Nanobody design against a cupin domain-containing protein from Undibacterium

Target sequence: MAIPYLQSGQVCSVLPADVATDTLQSLALFKDPHLEVIRMVLPAGKTIPPHHVNGPITIHCLAGEVAVKSEQQTYSLDAGDLQYFAGGVEHQLEAMQASVLLVSIVLIPSSAS

Starting nanobody (VHH), numbered sequentially along the chain: QVQLVESGGGLVQAGGSLRLSCAASGSMSNVKAMGWYRQAPGKQRELVAAILSSGKTNYADSVKGRFTISRDNAKNTVYLQMNSLKPGDTAVYYCNLRLKIGHILFEYWGQGTQVTVSS

A model of the two together, with the target as the first chain:
Amino acid sequence: MAIPYLQSGQVCSVLPADVATDTLQSLALFKDPHLEVIRMVLPAGKTIPPHHVNGPITIHCLAGEVAVKSEQQTYSLDAGDLQYFAGGVEHQLEAMQASVLLVSIVLIPSSAS
Amino acid sequence: QVQLVESGGGLVQAGGSLRLSCAASGSMSNVKAMGWYRQAPGKQRELVAAILSSGKTNYADSVKGRFTISRDNAKNTVYLQMNSLKPGDTAVYYCNLRLKIGHILFEYWGQGTQVTVSS
């Protein structure tokens, strides 16, 4: 049913050399209580609306190119580029071409009660 | 500092063709991409086609096989050849140009040209 998460010590290929980018699927590679790592696959022109996460996030472009808009500035991430946002910083993405991103999110609980 | 002028829009019957042009003028160093977006009434602006500085082209799925983007670098002009037009292609078409300085993109838009496809 769901693709199993990586277990501790397991290795996966985030961008397999023998798989065309347009056949890859977005999926969480793993999520534990502190960290979630996601492969995002975006077709050309795909937009992700403005959003944020509670903890720090990195966006690492592995293939293609995305435009990332935050705080009235637009950034270009080419393959090999990594961008960091502190928790709560709003950002929005547009794939300028078919792209594969590795996203790492530090999971911080929302305000304690 | 960059100005974009679209032309070539108009009214056409379904199945017909149009060719859009976008001439760019002004400070043109570090062009990353030129392309076409469209916006129909009540809808969000969407990518139609883009050509990157590398020459790589990208198309929305809805136009693949029907539309072709090309660039004439000597004239700083990008073209969109639109074949087999459908009523759903009716929209204002905007030329877009992106300059990259470091990791910052600077984005420029034309005023738009109307394309209307009648049944």

All structures and binding effects described here were predicted by computation, and none was measured.

Trial 1. The Asn58Tyr/Lys100Ile variant was predicted to bind far more weakly than the starting design, which served as the first template. Binder Asn58, in CDR2, had touched target Ala44 and hydrogen-bonded to the Met96 backbone. Binder Lys100, in CDR3, had lain against target Ser76 and formed a salt bridge with Asp78. The variant could not be placed reliably, and either change could have been responsible.

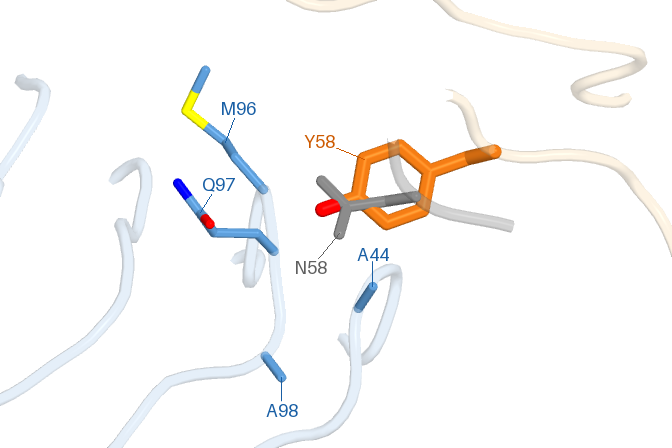
Asn58Tyr near target Ala44, Met96 and Gln97, with the old side chain gray, the new one orange and target residues blue. Each close-up shows one of several predicted models, with close polar atoms joined by dashes; only those that persist from model to model count as bonds in the text.

Trial 2. Ile104Thr was evaluated, and the resulting binder was modelled as about as tight as the template. The CDR3 isoleucine had rested on target Gln73 and Tyr75, whereas the smaller, polar threonine only grazed that strand. This packing apparently contributed little. The change was not kept.

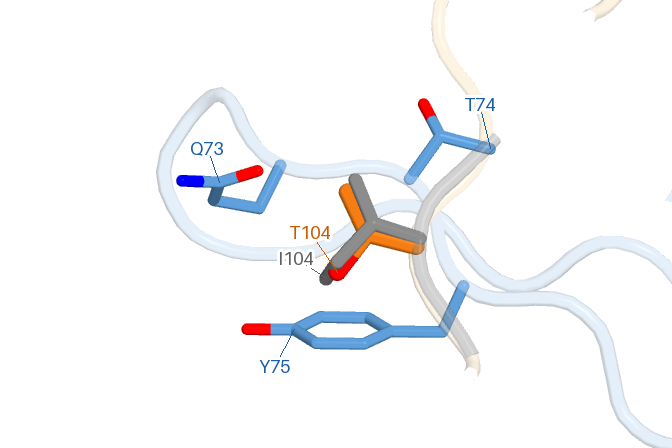
Ile104Thr beside target Gln73, Thr74 and Tyr75.

Trial 3. The Arg98Asn/Leu105Val variant's predicted affinity fell sharply. In CDR3, Arg98 had formed a salt bridge with target Glu94, and Leu105 had covered target Ala67 and Thr74 through Ser76. The pair removed a charge and shortened a hydrophobic side chain, and no dependable complex emerged to separate these effects.

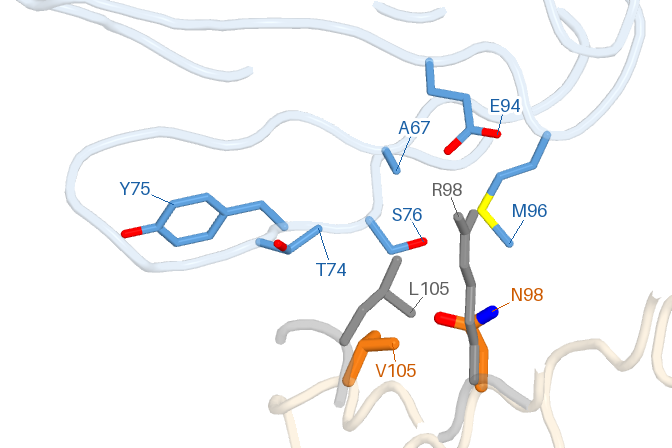
Arg98Asn/Leu105Val laid onto the template's pose, with target Ala67, Thr74, Ser76 and Glu94.

Trial 4. Lys56Ala in the binder gave predicted binding on par with the template. The CDR2 lysine's hydrogen bond to target Gln97 disappeared, and the alanine met target Ala44 as the nanobody shifted. Binder Lys32 lost its salt bridge to target Asp78, while binder Lys100 gained bonds to target Glu65 and Ser76, perhaps in compensation. The template stayed.

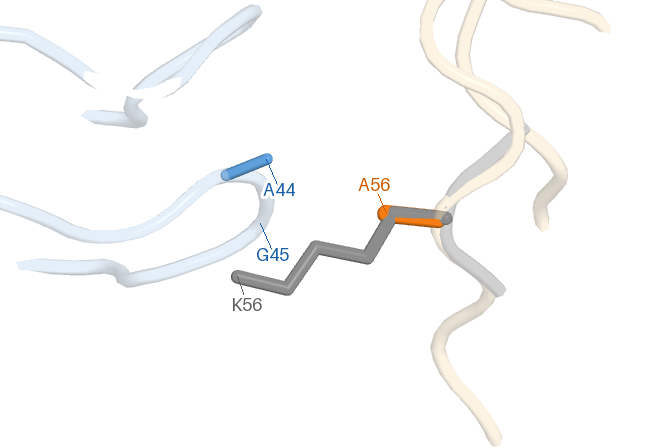
Lys56Ala near target Ala44 and Gly45, with the old binder laid onto the new pose.

Trial 5. The Arg98Asn/Ile104Thr variant was expected to bind far more weakly than the template, and its position on the target was unresolved. Since Ile104Thr alone had been tolerated, the loss pointed to Arg98Asn. A short, neutral amide presumably could not replace a positive charge near target Glu94.

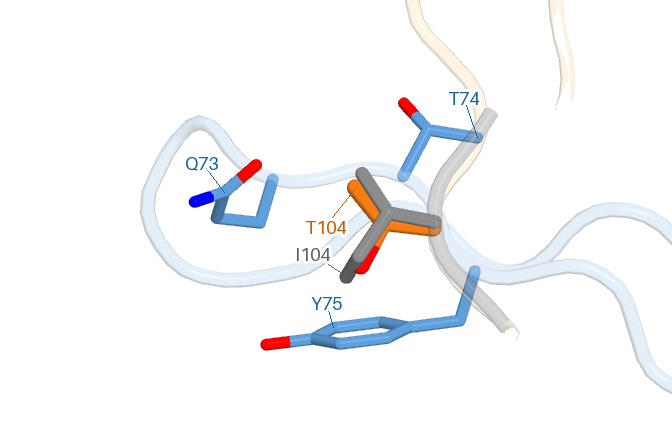
Ile104Thr with target Gln73, Thr74 and Tyr75.

Trial 6. Leu52His/Lys100Gln was evaluated, and the binder was computed to be much looser than the template. Leu52, in CDR2, had leaned on target Gln97, and glutamine at binder position 100 lacked the charge to pair with target Asp78. No reliable complex was found. Charge loss was a plausible cause, as in trial 1, although the histidine could also have contributed.

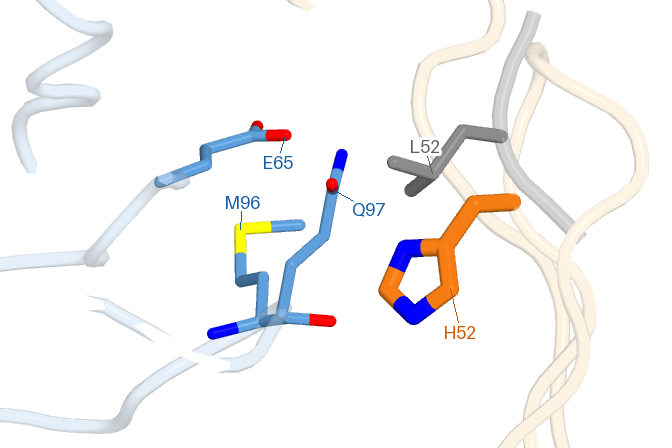
Leu52His near target Glu65, Met96 and Gln97.

Trial 7. The Lys100Gln/Leu105Gln variant's computed affinity dropped steeply, and no convincing binding mode remained. The binder again lost the charge facing target Asp78, and a polar amide replaced the leucine beside target Ala67 and Tyr75. Either could have hurt.

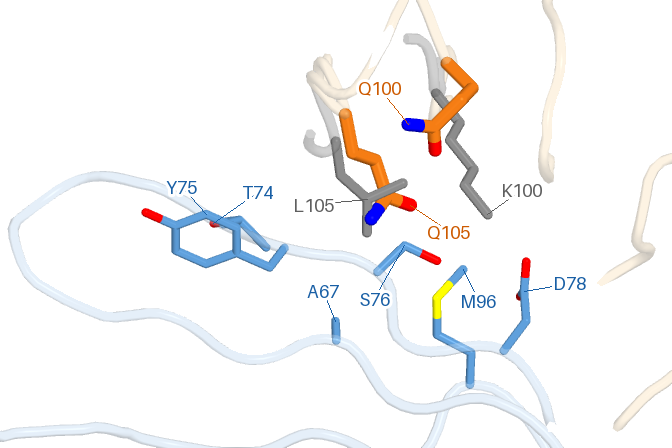
Lys100Gln/Leu105Gln laid onto the template's pose, with target Ala67, Tyr75, Ser76 and Asp78.

Trial 8. His103Lys made a likely better binder than the template, by prediction. The CDR3 histidine had formed a backbone-to-backbone hydrogen bond with target Ser76. Lysine kept it and added salt bridges to target Asp78 and Asp81. Its longer reach and full positive charge probably suited this acidic patch, outweighing binder Lys32's loss of packing on target Glu65 and of its bridge to Asp78. This variant became the template.

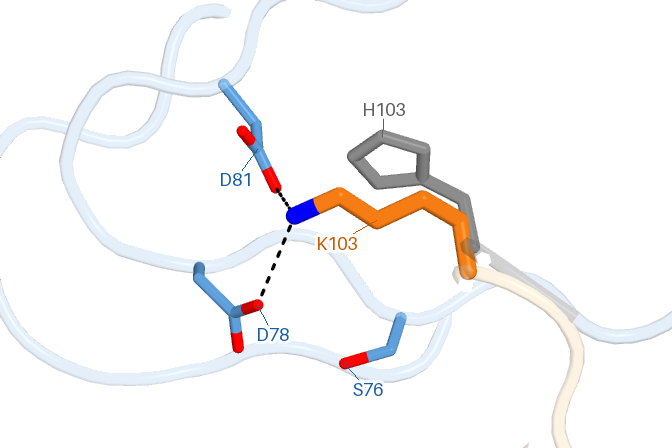
His103Lys with target Ser76, Asp78 and Asp81.

Trial 9. The Leu52Met/Leu105Met variant was predicted to bind more weakly than the new template. Binder residue 52 moved from target Gln97 to Met96. Binder residue 105 traded target Tyr75 for Met96 while keeping its backbone hydrogen bond to Thr74. The contacts did not clearly explain the decline, though flexible methionines may have cost more to hold in place.

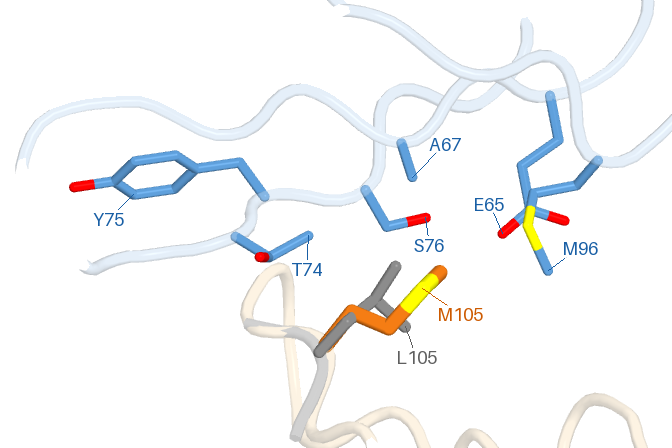
Leu105Met among target Ala67, Thr74, Tyr75, Ser76 and Met96.

Trial 10. Arg98Lys was evaluated, and the modelled binder was about as tight as the template. The lysine lay against target Met96 and did not reproduce arginine's salt bridge to Glu94. Set beside the asparagine results, this suggested that a long, positive side chain mattered more than that particular bridge. Arginine was retained.

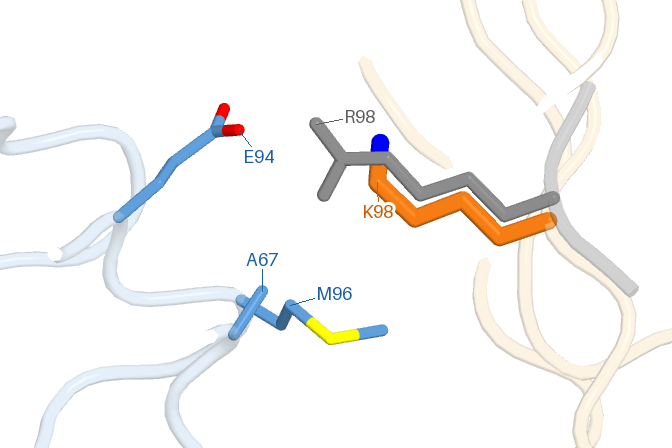
Arg98Lys near target Ala67, Glu94 and Met96.

Trial 11. The Lys32Arg/Ala33Lys variant's predicted affinity was maintained. In CDR1, Arg32 kept the salt bridge to target Glu65 but left Met96. Binder Ala33 had only brushed target Met96, whereas lysine packed there and paired with Glu94. Losses may have cancelled that gain, as binder Tyr37, Leu47 and Lys56 gave up interactions with target Glu94, Gly45 and Gln97, respectively. The pair was not adopted.

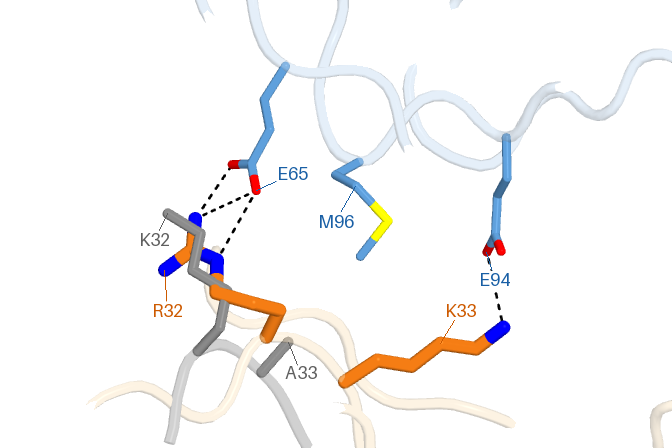
Lys32Arg/Ala33Lys with target Glu65, Glu94 and Met96.

Trial 12. Lys32Arg/Leu52Tyr in the binder gave better predicted binding than the template. Arg32 still paired with target Glu65. Where leucine had touched target Gln97, Tyr52 spread over target Gly45 and Met96 and hydrogen-bonded to Glu94. Binder Lys56 and Asn58 settled against target Ala44 and Gly45, while the three interactions lost in trial 11 were lost again. The tyrosine's ring and hydroxyl seemed the likelier source of the gain, although it was not tested alone. Both changes entered the template.

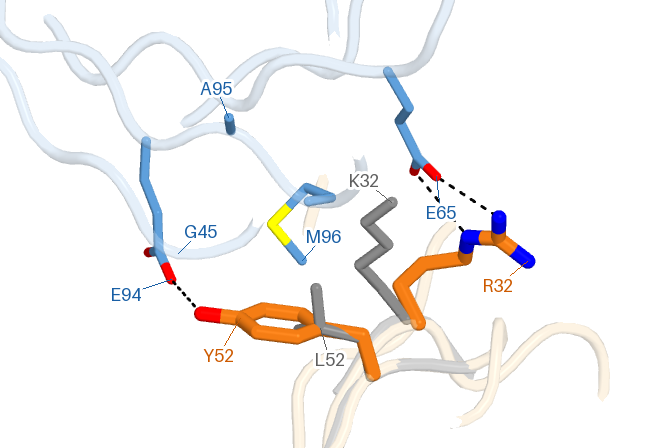
Lys32Arg/Leu52Tyr near target Gly45, Glu65, Glu94 and Met96, with the old binder laid onto the new pose.

Trial 13. The Tyr52Ser/Arg98Pro variant was expected to bind far more weakly than the template, and it could not be positioned with confidence. Serine was probably too small to span target Gly45 and Met96 as the ring had. Proline removed the charge facing target Glu94 and may also have distorted the base of CDR3.

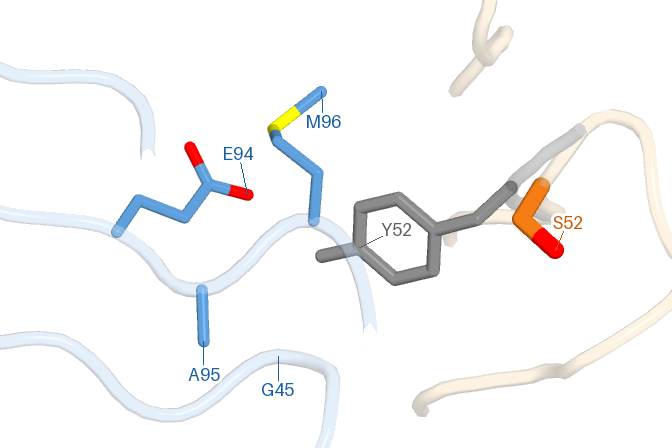
Tyr52Ser laid onto the template's pose, with target Gly45, Glu94 and Met96.

Trial 14. Arg32Tyr/Ile104Leu was evaluated, and the binder was predicted to be much looser than the template. Tyr32 packed against target Glu65 and hydrogen-bonded to it, but the salt bridge was gone. Leu104 held target Tyr75 and lost Gln73. The nanobody shifted, and its Asn58 left target Gly45. Because position 104 had tolerated threonine, the lost charge was the stronger suspect.

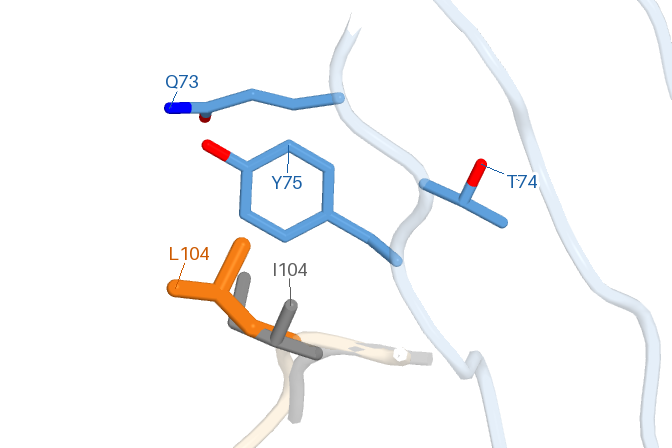
Ile104Leu beside target Gln73, Thr74 and Tyr75.

Trial 15. The Asn58Val/Arg98Glu variant's modelled affinity decreased greatly, with no trustworthy complex. Binder Asn58 had only rested on target Gly45, whereas Arg98 had paired with target Glu94 and touched Met96. Reversing that charge presumably set two carboxylates against each other, though the valine's share was not isolated.

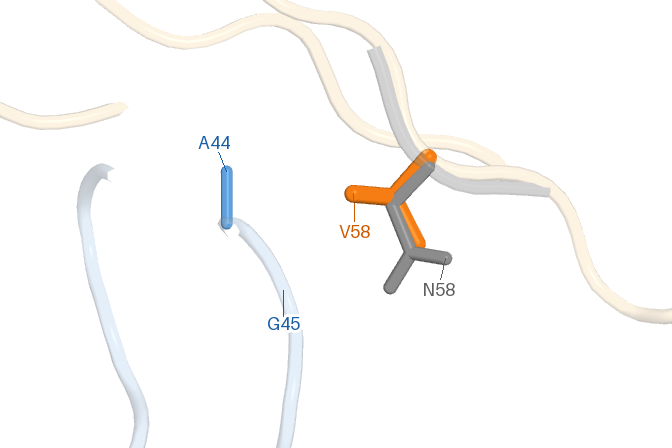
Asn58Val laid onto the template's pose, near target Ala44 and Gly45.

Trial 16. Arg32Lys/Leu105Gly made what was predicted to be a poorer binder than the template. Lys32 preserved the salt bridge to target Glu65. Gly105 kept the backbone hydrogen bond to target Thr74 but had no side chain to pack there, and binder Lys100 lost its packing on target Ser76 while gaining a bridge to Glu65. Reduced packing and a floppier CDR3 were plausible causes.

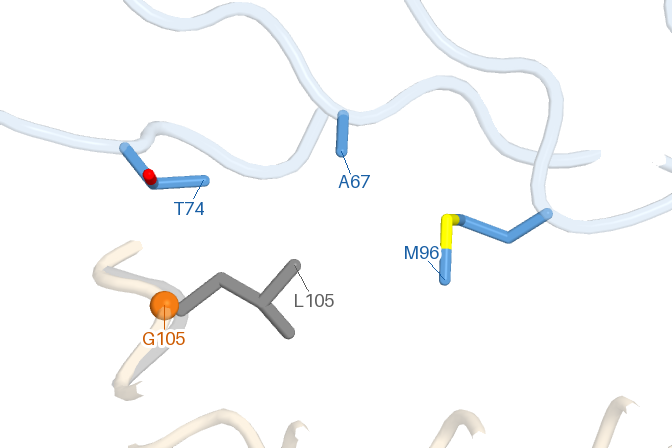
Leu105Gly with target Ala67, Thr74 and Met96.

Trial 17. The Asn58Val/Lys100Arg variant was predicted to bind more strongly than the template. Lys100 had paired with target Asp78 and hydrogen-bonded to Ser76. Arg100 gave up that hydrogen bond but still lay on Ser76 and bridged both target Glu65 and Asp78, as its broad guanidinium group allows. Val58 scarcely reached target Ala44 and Gly45. Binder Tyr52 gained packing on target Glu94, and Ile104 left target Gln73. The double bridge probably helped, but the changes were not separated, and both were carried forward.

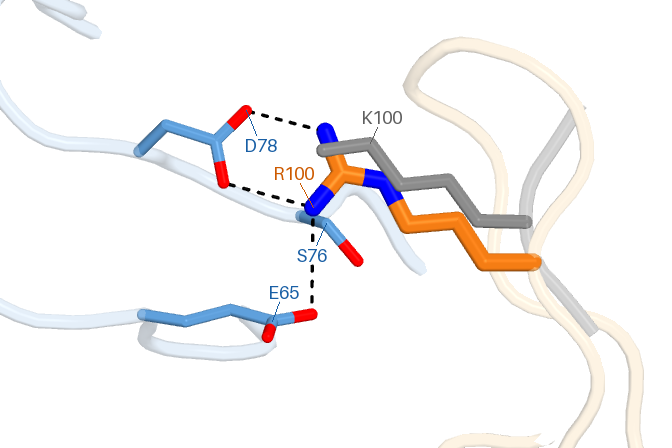
Lys100Arg with target Glu65, Ser76 and Asp78.

Trial 18. Thr57Ile/Arg98Ile was evaluated, and the binder was computed to be far looser than the template. Residue 57, in CDR2, made no lasting target contact in either form. Ile98 lay against target Met96, and the salt bridge to Glu94 was lost. Lysine had made the same exchange harmlessly in trial 10, which implicated the missing charge, although an indirect effect of Ile57 remained possible.

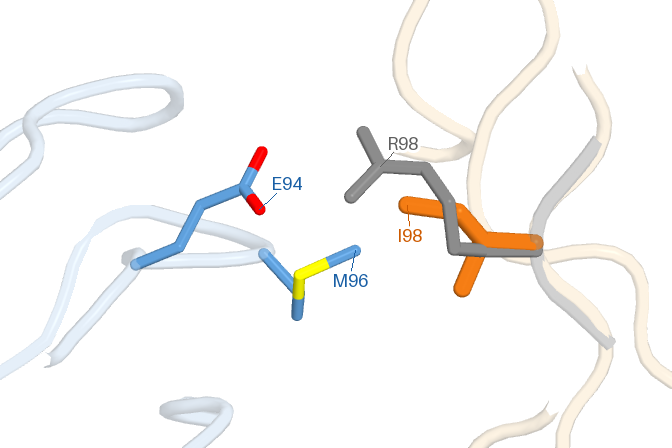
Arg98Ile near target Glu94 and Met96.

Trial 19. The Arg98Lys/Leu105Val variant's predicted affinity was essentially unchanged. This time Lys98 kept the salt bridge to target Glu94. Val105 preserved the backbone bond and packing at target Thr74, and touched Ser76 in place of Met96. These conservative changes apparently supplied the same chemistry, and the template stayed.

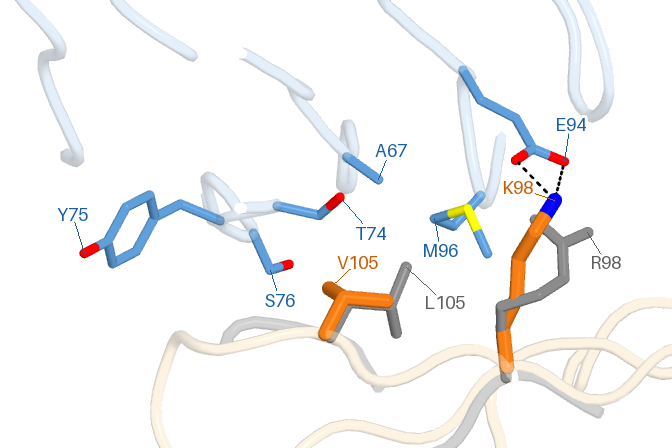
Arg98Lys/Leu105Val with target Thr74, Ser76, Glu94 and Met96.

The best design came from trial 17 and carried Lys32Arg/Leu52Tyr/Asn58Val/Lys100Arg/His103Lys. It was predicted to bind far better than the starting nanobody, with a confidently modelled interface.

Final sequence: QVQLVESGGGLVQAGGSLRLSCAASGSMSNVRAMGWYRQAPGKQRELVAAIYSSGKTVYADSVKGRFTISRDNAKNTVYLQMNSLKPGDTAVYYCNLRLRIGKILFEYWGQGTQVTVSS

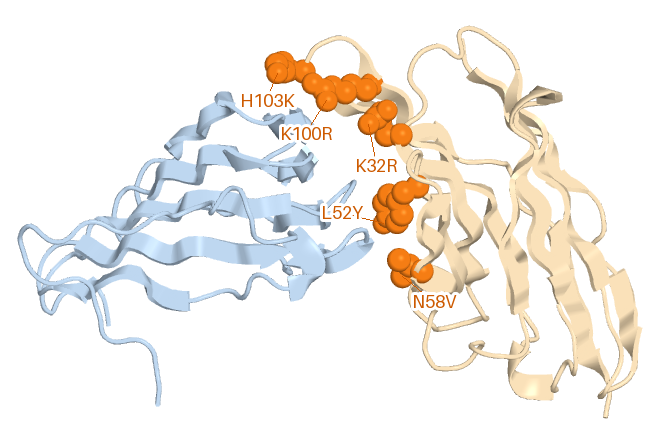
The final complex, with the target pale blue, the binder pale orange and the changed side chains as orange spheres.

The predictions favored a binder that met this target's acidic strands with long, positive side chains: binder Arg32 at target Glu65, Arg98 at Glu94, Arg100 between Glu65 and Asp78, and Lys103 at Asp78 and Asp81. Lys103 was the only gain isolated by a single change. Lysine also served at binder position 98, but every variant that removed the positive charge at 32, 98 or 100 fared far worse, always alongside a second change. An extra lysine at 33, tried with Lys32Arg, brought no net benefit.

Around these charges, the models favored tyrosine at binder position 52, covering target Gly45 and Met96 and bonding to Glu94, and backbone hydrogen bonds from binder residues 103 and 105 to target Ser76 and Thr74. Position 105 appeared to suit a branched hydrophobic residue, leucine or valine, while binder positions 56, 58 and 104 accepted alanine, valine and threonine, respectively. The predictions argued mainly against neutralizing or reversing the key charges and, less certainly, against glycine, glutamine or methionine at 105 and serine, histidine or methionine at 52.